A nanobody against ribosome-binding factor A

The nanobody covers a surface of ribosome-binding factor A, from Candidatus Coatesbacteria, that is assembled from distant parts of the chain. On one side, a helix ends in a short turning segment that leads into a strand. On the other lies the C-terminal helix with its tail. All structures and rankings here are computed, and none has been tested by experiment.

Target sequence: MTEEDALRIRKIESLIQDEVSMILETKISDEKIGMVTITRVKMTKDLKFANVYFTALGSEEERESSLKALTRASSRIQRFLGDNIRLKYTPVLRFFRDKGAESGFRVINILNDLRRKGRL

Starting nanobody: EVQLQESGGGLVQAGGSLRLSCAASGSISRFYLMGWYRQAPGKQREVVAVILRSGSTEYVDSVKGRFTISRDNAKNTVYLQMNSLKPEDTAVYYCNVIRRLRGLEVEWGKGTLVTVSS

Predicted starting complex, target first:
Amino acid sequence: MTEEDALRIRKIESLIQDEVSMILETKISDEKIGMVTITRVKMTKDLKFANVYFTALGSEEERESSLKALTRASSRIQRFLGDNIRLKYTPVLRFFRDKGAESGFRVINILNDLRRKGRL
Amino acid sequence: EVQLQESGGGLVQAGGSLRLSCAASGSISRFYLMGWYRQAPGKQREVVAVILRSGSTEYVDSVKGRFTISRDNAKNTVYLQMNSLKPEDTAVYYCNVIRRLRGLEVEWGKGTLVTVSS
Repeated sequence: MTEEDALRIRKIESLIQDEVSMILETKISDEKIGMVTITRVKMTKDLKFANVYFTALGSEEERESSLKALTRASSRIQRFLGDNIRLKYTPVLRFFRDKGAESGFRVINILNDLRRKGRL
Repeated sequence: EVQLQESGGGLVQAGGSLRLSCAASGSISRFYLMGWYRQAPGKQREVVAVILRSGSTEYVDSVKGRFTISRDNAKNTVYLQMNSLKPEDTAVYYCNVIRRLRGLEVEWGKGTLVTVSS
């Protein structure tokens, strides 16, 4: 894999992170998703899957509920993503909790981020 | 839509206590979280405490150990118990609710003034 290919993949990952975040903030109605932050995206080598990592508000139980709800909504989120981006093929989305980010995660930080975006 | 009615503000001496209430006009079972914010003169509104539908809570560091957020789902009301009040806590206090309908949507109360005298 060339350096140019790796740079292009990282740009795709950043695009997907931004678009999935916007879709979750504006288009998705499932209350069990809760309030989540997309922390990173990693494409599989075959470019068919995007592994989307997130943190969620709340207890361990609430974080697992968010994961289940995101998984249920994944096809709907993928469809919105395909409408918004100009990729030849829209990858299948798989959601994972970002266990490394959870220990520093605070609801107040999410609320401040939403305020800066004009969403709060 | 939903209306929020705040009460419990007033004048209190430093070291004293107040209990704020925020009553919602409808069921709060759909509200993902409710929170208390405050705005001191010349400052931006800041979050003070939040409570999730599950009952999980979080506080800004400056009020930890002194303030307690709680909710009564049967009364559709959220409370902020404020103990060991300091003059620095003087502000207009607002409650809000956040729900997911089509995306994230926010409703605010009108605010209640808390004045802490030295």

Both chains are numbered sequentially, without an antibody numbering scheme. At the start, CDR3 runs along target residues 24 to 35 and reaches the tail, CDR1 rests on target G34 and M35, and CDR2 meets target L57, E62 and R106 to I108. Each design is compared with the parent, the best design up to that point.

1. L104H ranks lower than the parent. Binder L104, in CDR3, lies against target L114 while its backbone hydrogen-bonds to target E25 and R119. With histidine, the nanobody cannot be placed reliably. A polar ring may be a poor substitute beside that leucine, although the backbone groups are unchanged.

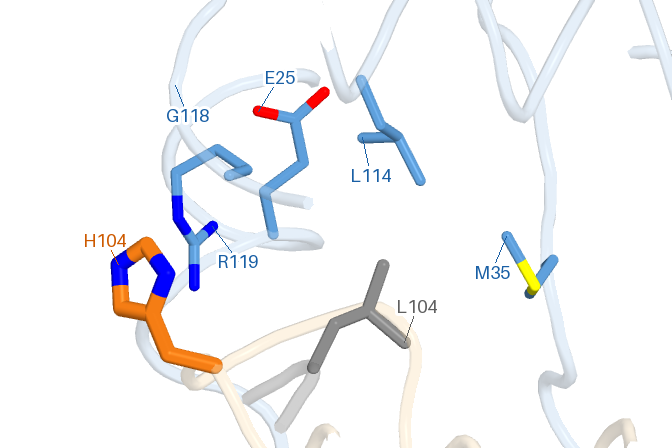
L104H laid onto the parent's pose near target E25, L114 and R119, with the old side chain gray, the new one orange and target residues blue. These views use one predicted model apiece and draw its polar contacts as dashes; the discussion ignores those that don't recur across predictions.

2. The pair R53M/R100F also ranks lower. Binder R53, in CDR2, only grazes target E31, but R100, in CDR3, hydrogen-bonds to the backbone of target L24, I28 and G34. Phenylalanine has no side-chain donor for those carbonyls. That could explain the uncertain pose, though the two changes cannot be separated.

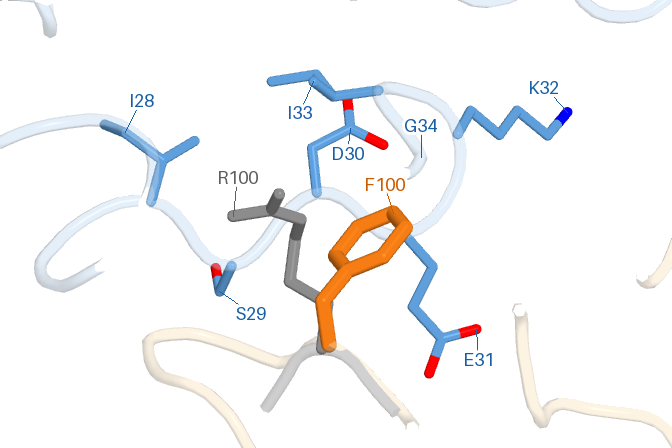
R100F laid onto the parent's pose, beside target I28 to G34.

3. With Y32F/R100S, the design ranks far lower. Binder Y32, in CDR1, covers target G34 and M35, and phenylalanine keeps the ring but drops the hydroxyl. Serine is much too short to span the backbone groups that R100 reaches. No dependable pose emerges, and either change may contribute.

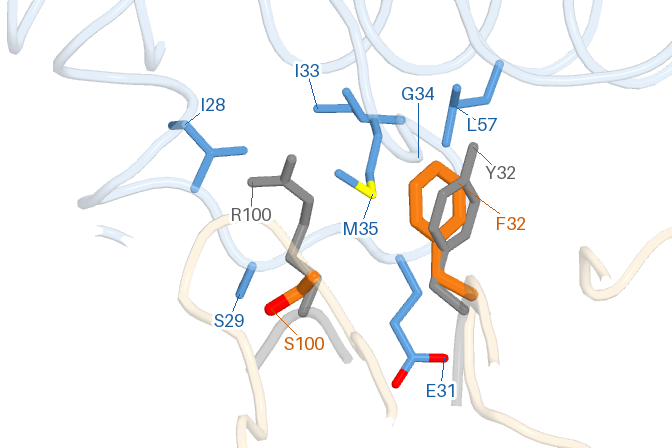
Y32F/R100S laid onto the parent's pose, with target I28, S29, G34 and M35.

4. N96T ranks lower. Binder N96, at the base of CDR3, makes only a glancing contact with target L120, yet threonine leaves the placement of the nanobody uncertain. So small a contact does not explain the result.

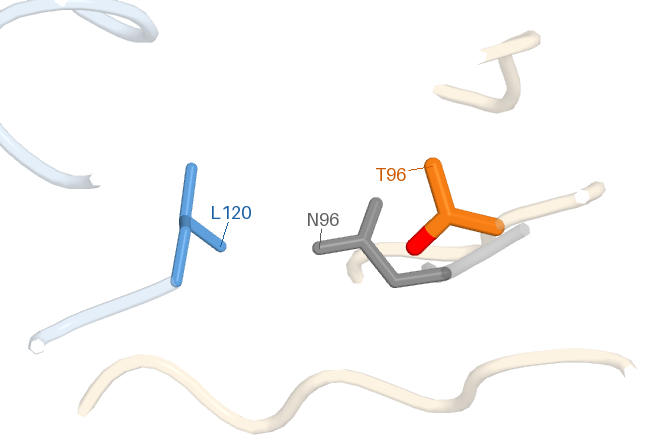
N96T beside target L120.

5. R100Y ranks level with the parent, which stays. Arginine's hydrogen bonds to the target backbone disappear, and the tyrosine settles against target G34 and M35. Packing a broad ring over the side-chain-free glycine and the neighbouring methionine apparently compensates, so arginine is not the only workable residue here.

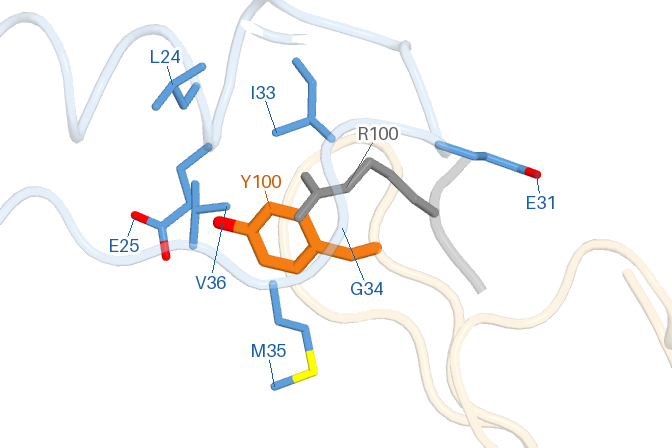
R100Y with target L24, E25, G34 and M35.

6. Y32D/R100I falls to a far lower rank. Aspartate replaces the binder's ring over target G34 and M35 with a small charged group, and isoleucine cannot make the side-chain hydrogen bonds of R100. Both changes act on the same patch, which may be why the model finds no settled arrangement.

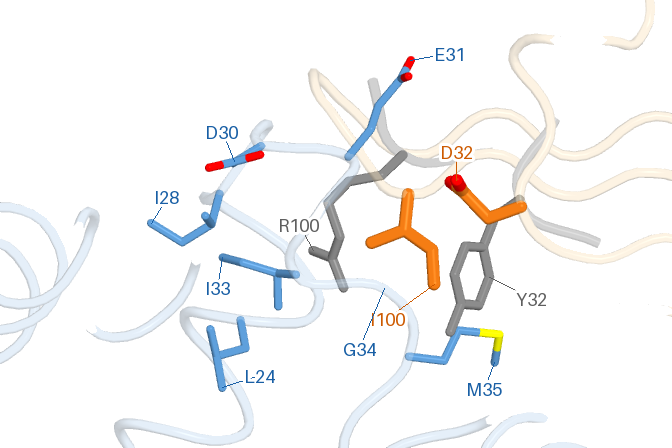
Y32D/R100I laid onto the parent's pose, near target L24, I28, G34 and M35.

7. R30K leaves the rank essentially unchanged. Binder R30, in CDR1, just brushes target E31, and lysine keeps the charge without finding a lasting partner. A backbone hydrogen bond appears between binder G103 and target I28, but brings no clear advantage.

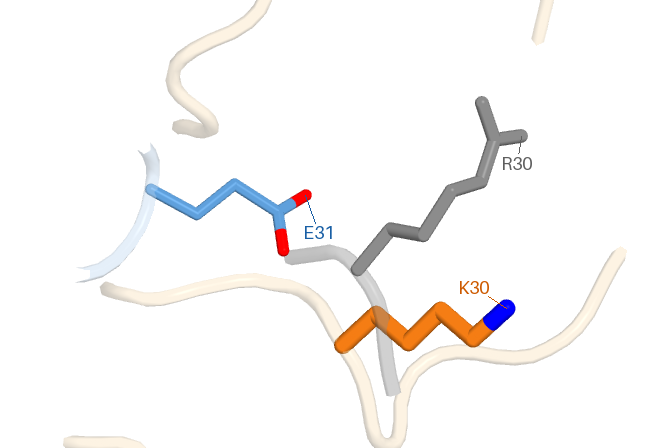
R30K beside target E31.

8. E58D ranks about the same as the parent. Binder E58, in CDR2, forms a salt bridge with target R106 and hydrogen-bonds to the backbone of target V107 and I108. The shorter aspartate keeps the bridge and touches I108, but loses those hydrogen bonds. New contacts, including binder V50 against target I108 and L111, may offset the loss.

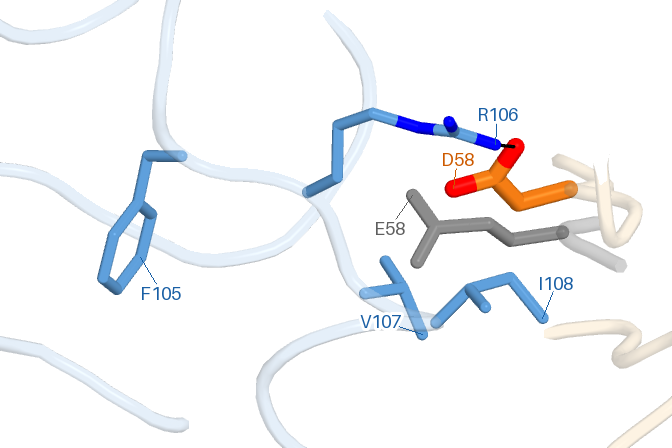
E58D with target F105 to I108.

9. For L33P/R100N/L104K, the rank again holds roughly steady. Proline in CDR1 keeps the contact with target M35, but binder N100 only skims target E25 and M35, and K104 has no persistent partner. The pose shifts, bringing binder F31 onto target E31, V47 onto target N112 and V50 from target V107 to L111. This rearrangement seems to make up for the lost CDR3 contacts.

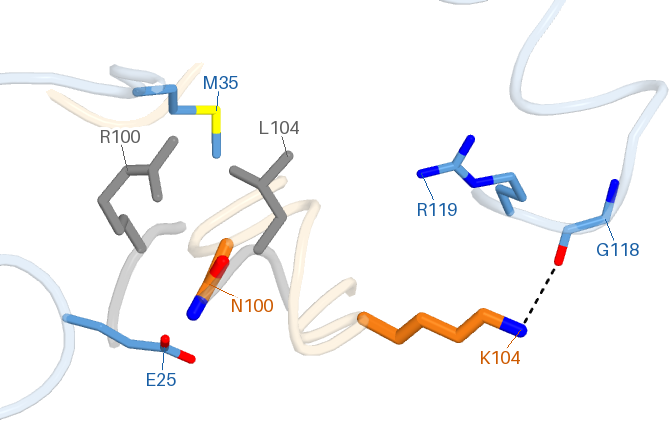
R100N and L104K, with the parent laid onto the new pose, near target E25, M35, G118 and R119.

10. R53V/R100A ranks far lower. Alanine removes nearly all of the binder side chain that reaches the backbone of target L24, I28 and G34, while valine replaces a marginal contact with target E31. The pose is unresolved. Position 100 is the likelier cause, but this pair does not isolate it.

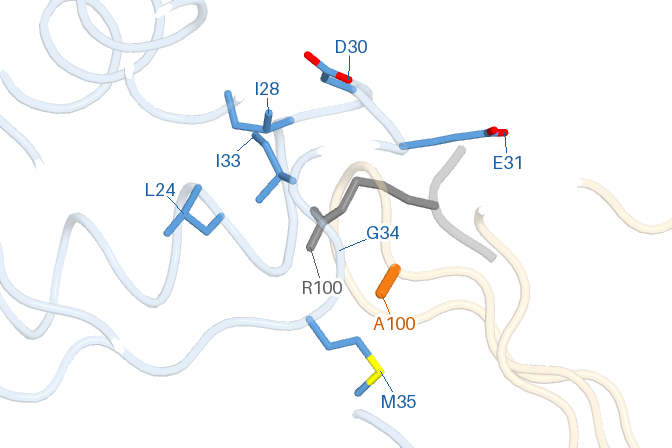
R100A laid onto the parent's pose, with target L24, I28, I33 and G34.

11. E58M ranks higher and becomes the parent. Methionine gives up the salt bridge and backbone hydrogen bonds of binder E58 and simply lies against target V107. Binder Y59 loses its hydrogen bond to target R106, and V47 leaves target I108, but binder K64 also moves away from the like charge of R106. In CDR1, R30 gains a salt bridge with target E31, and Y32 a hydrogen bond to the backbone of target G34. A flexible nonpolar side chain probably suits this hydrophobic end of the helix better than a carboxylate, which is costly to strip of water.

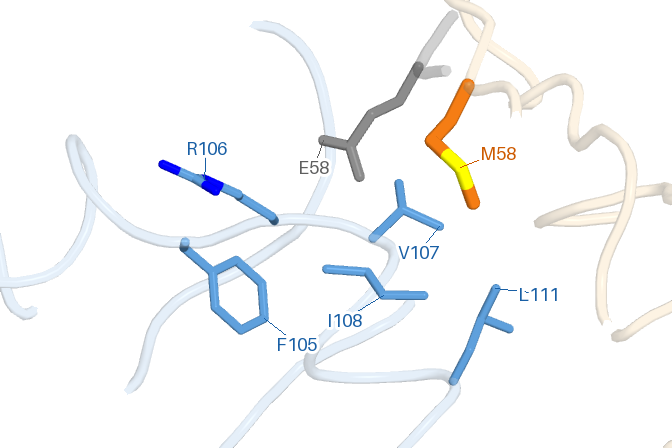
E58M with target R106, V107, I108 and L111.

12. On the new parent, L104I ranks far lower. Binder L104 now rests on target M35, with its backbone still bonded to target E25 and R119. Isoleucine is just as hydrophobic but branches closer to the backbone, and no trustworthy pose results. Its shape may fit poorly in this particular arrangement.

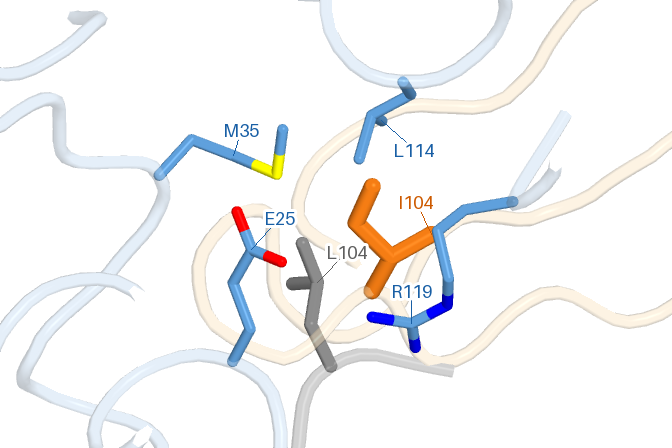
L104I laid onto the parent's pose, among target E25, M35, L114 and R119.

13. N96R/R100S/E105P, all in CDR3, ranks far lower too. In this parent, binder R100 lies along target I28 to E31 and I33 as well as making its backbone hydrogen bonds, and serine cannot cover that stretch. Binder N96 and E105 only skirt the target's tail, but a bulky arginine and a rigid proline could distort the loop. The placement is uncertain, and no single change can be blamed.

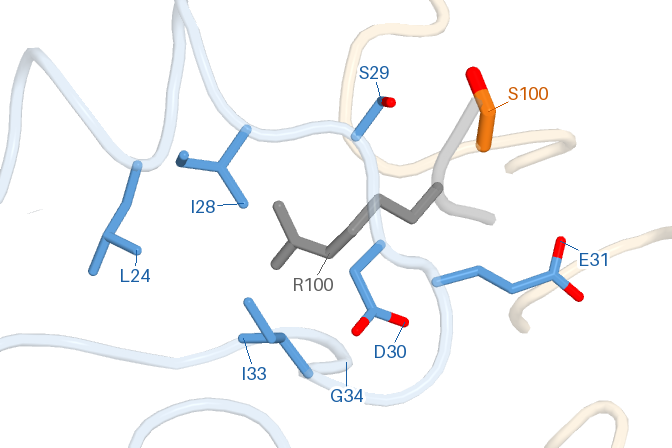
R100S beside target L24 and I28 to G34.

14. R30N/R53L/L104I ranks higher, and all three changes are carried forward. Binder N30 loses the salt bridge with target E31, while L53 now lies against target E31 and K32, presumably on their aliphatic stems. Binder I104 keeps the backbone hydrogen bonds and trades target M35 for E25, K117 and R119. The pose shifts, bringing framework residues Y37 and R45 onto target L111. Since L104I alone ranks far lower on the same parent, its partners evidently alter the setting, perhaps through this shift.

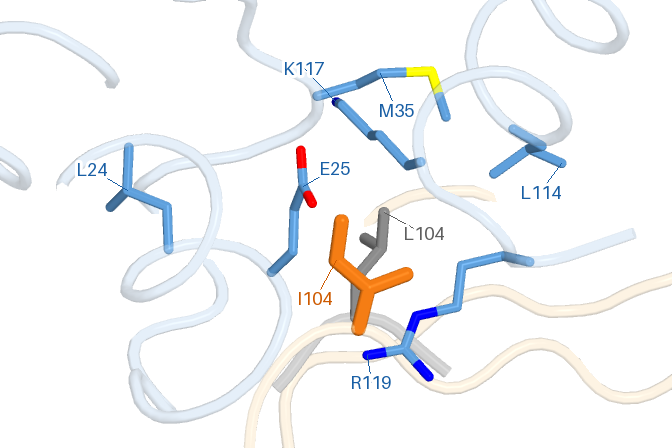
L104I with target E25, M35, K117 and R119.

15. L101H drops the design to a far lower rank. Binder L101, in CDR3, lightly touches target S29, and histidine makes no stable contact. Further off, binder Y32 lets go of target E31 and R45 leaves target L111, while Y32 gains a hydrogen bond to the backbone of target L57 and I104 meets target M35. The cost seems to come from this wider readjustment.

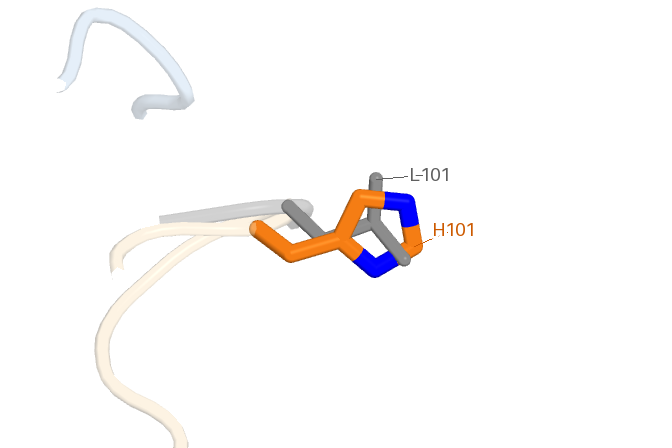
Close-up of L101H, with no target residue near enough to be drawn.

16. I104V ranks higher and takes over as parent. Valine, one carbon smaller, keeps the backbone hydrogen bonds and side-chain contacts with target E25 and R119, but no longer reaches K117. Binder Y37 gains target I110, V106 exchanges target L114 for R119, and Y32 loses its backbone hydrogen bond to target E31. In this pose, a compact side chain may let the loop sit more comfortably between helix and tail.

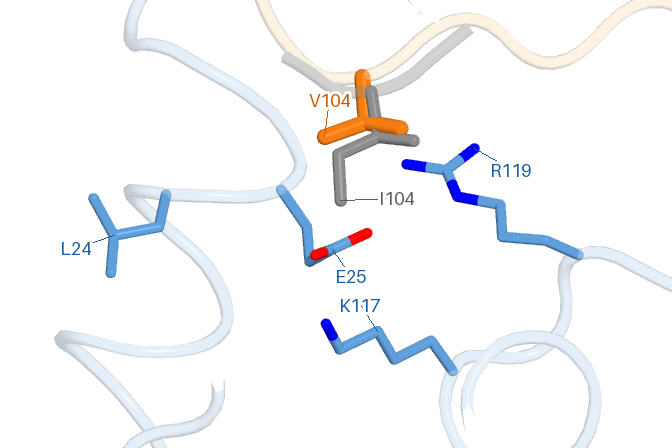
I104V with target L24, E25, K117 and R119.

17. F31Y/L101H ranks higher, and both changes are kept. Binder Y31, in CDR1, loses the faint contact that phenylalanine has with target E31, while H101 comes just within reach of target I28 and S29. The backbone of binder R102 gains a hydrogen bond to target S29, and Y37 leaves target I110. These small differences hardly explain the gain. The contrast with design 15 could reflect Y31, the valine now at 104, or both.

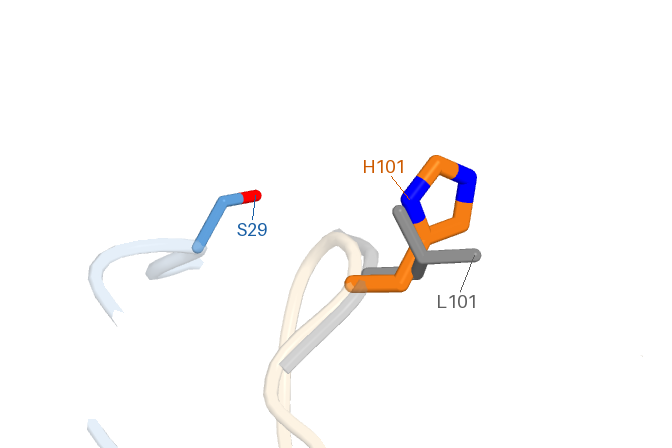
L101H beside target S29.

Design 17 is the best overall. It carries R30N/F31Y/R53L/E58M/L101H/L104V relative to the start, ranks far higher, and has a confidently predicted interface.

Final nanobody: EVQLQESGGGLVQAGGSLRLSCAASGSISNYYLMGWYRQAPGKQREVVAVILLSGSTMYVDSVKGRFTISRDNAKNTVYLQMNSLKPEDTAVYYCNVIRRHRGVEVEWGKGTLVTVSS

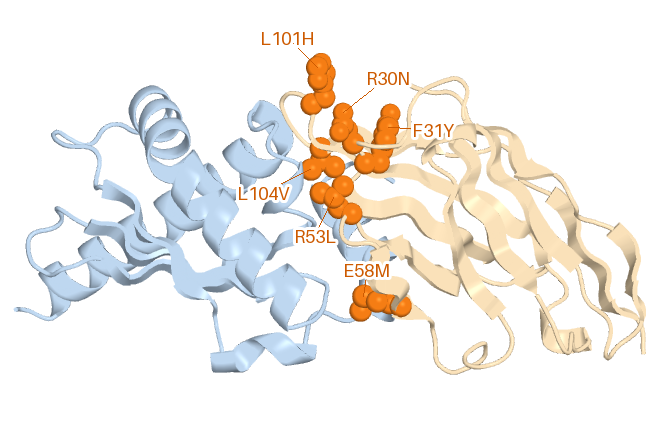
The final complex, target pale blue and binder pale orange, with side chains that differ from the start as orange spheres.

The predictions favor a binder that engages the exposed backbone of target residues 24 to 34 with CDR3. Arginine at binder position 100 hydrogen-bonds to target L24 and G34, while the binder backbone at 102 to 104 bonds to target S29, I28, E25 and R119. Tyrosine is a workable alternative at 100, and asparagine is tolerated in one shifted combination. Position 104 does best with a compact nonpolar residue, valine in the final pose. Beside this loop, binder Y32 and L33 cover target M35, and L53 lies on target E31 and K32.

The target's C-terminal helix and tail mainly call for hydrophobic cover. Methionine at binder position 58, touching target L57, G58 and V107, is favored over an acidic residue. Binder V47 and V50 cover target V107, I108 and I110 between them, Y37, R45 and W108 gather around target L111, and I98 meets target L114. Binder S54 and S56 supply hydroxyls for target E62. Of these positions only 58 is varied, so the others' roles are read from the model.

The predictions argue against threonine at binder position 96, histidine at 104, and combinations that put serine, alanine, isoleucine or phenylalanine at 100, especially when Y32 is also replaced. They give no reason to protect the salt bridges to target R106 or E31. Changes at binder positions 101 and 104 are best judged in context, since the same substitution can rank far lower alone and higher in company.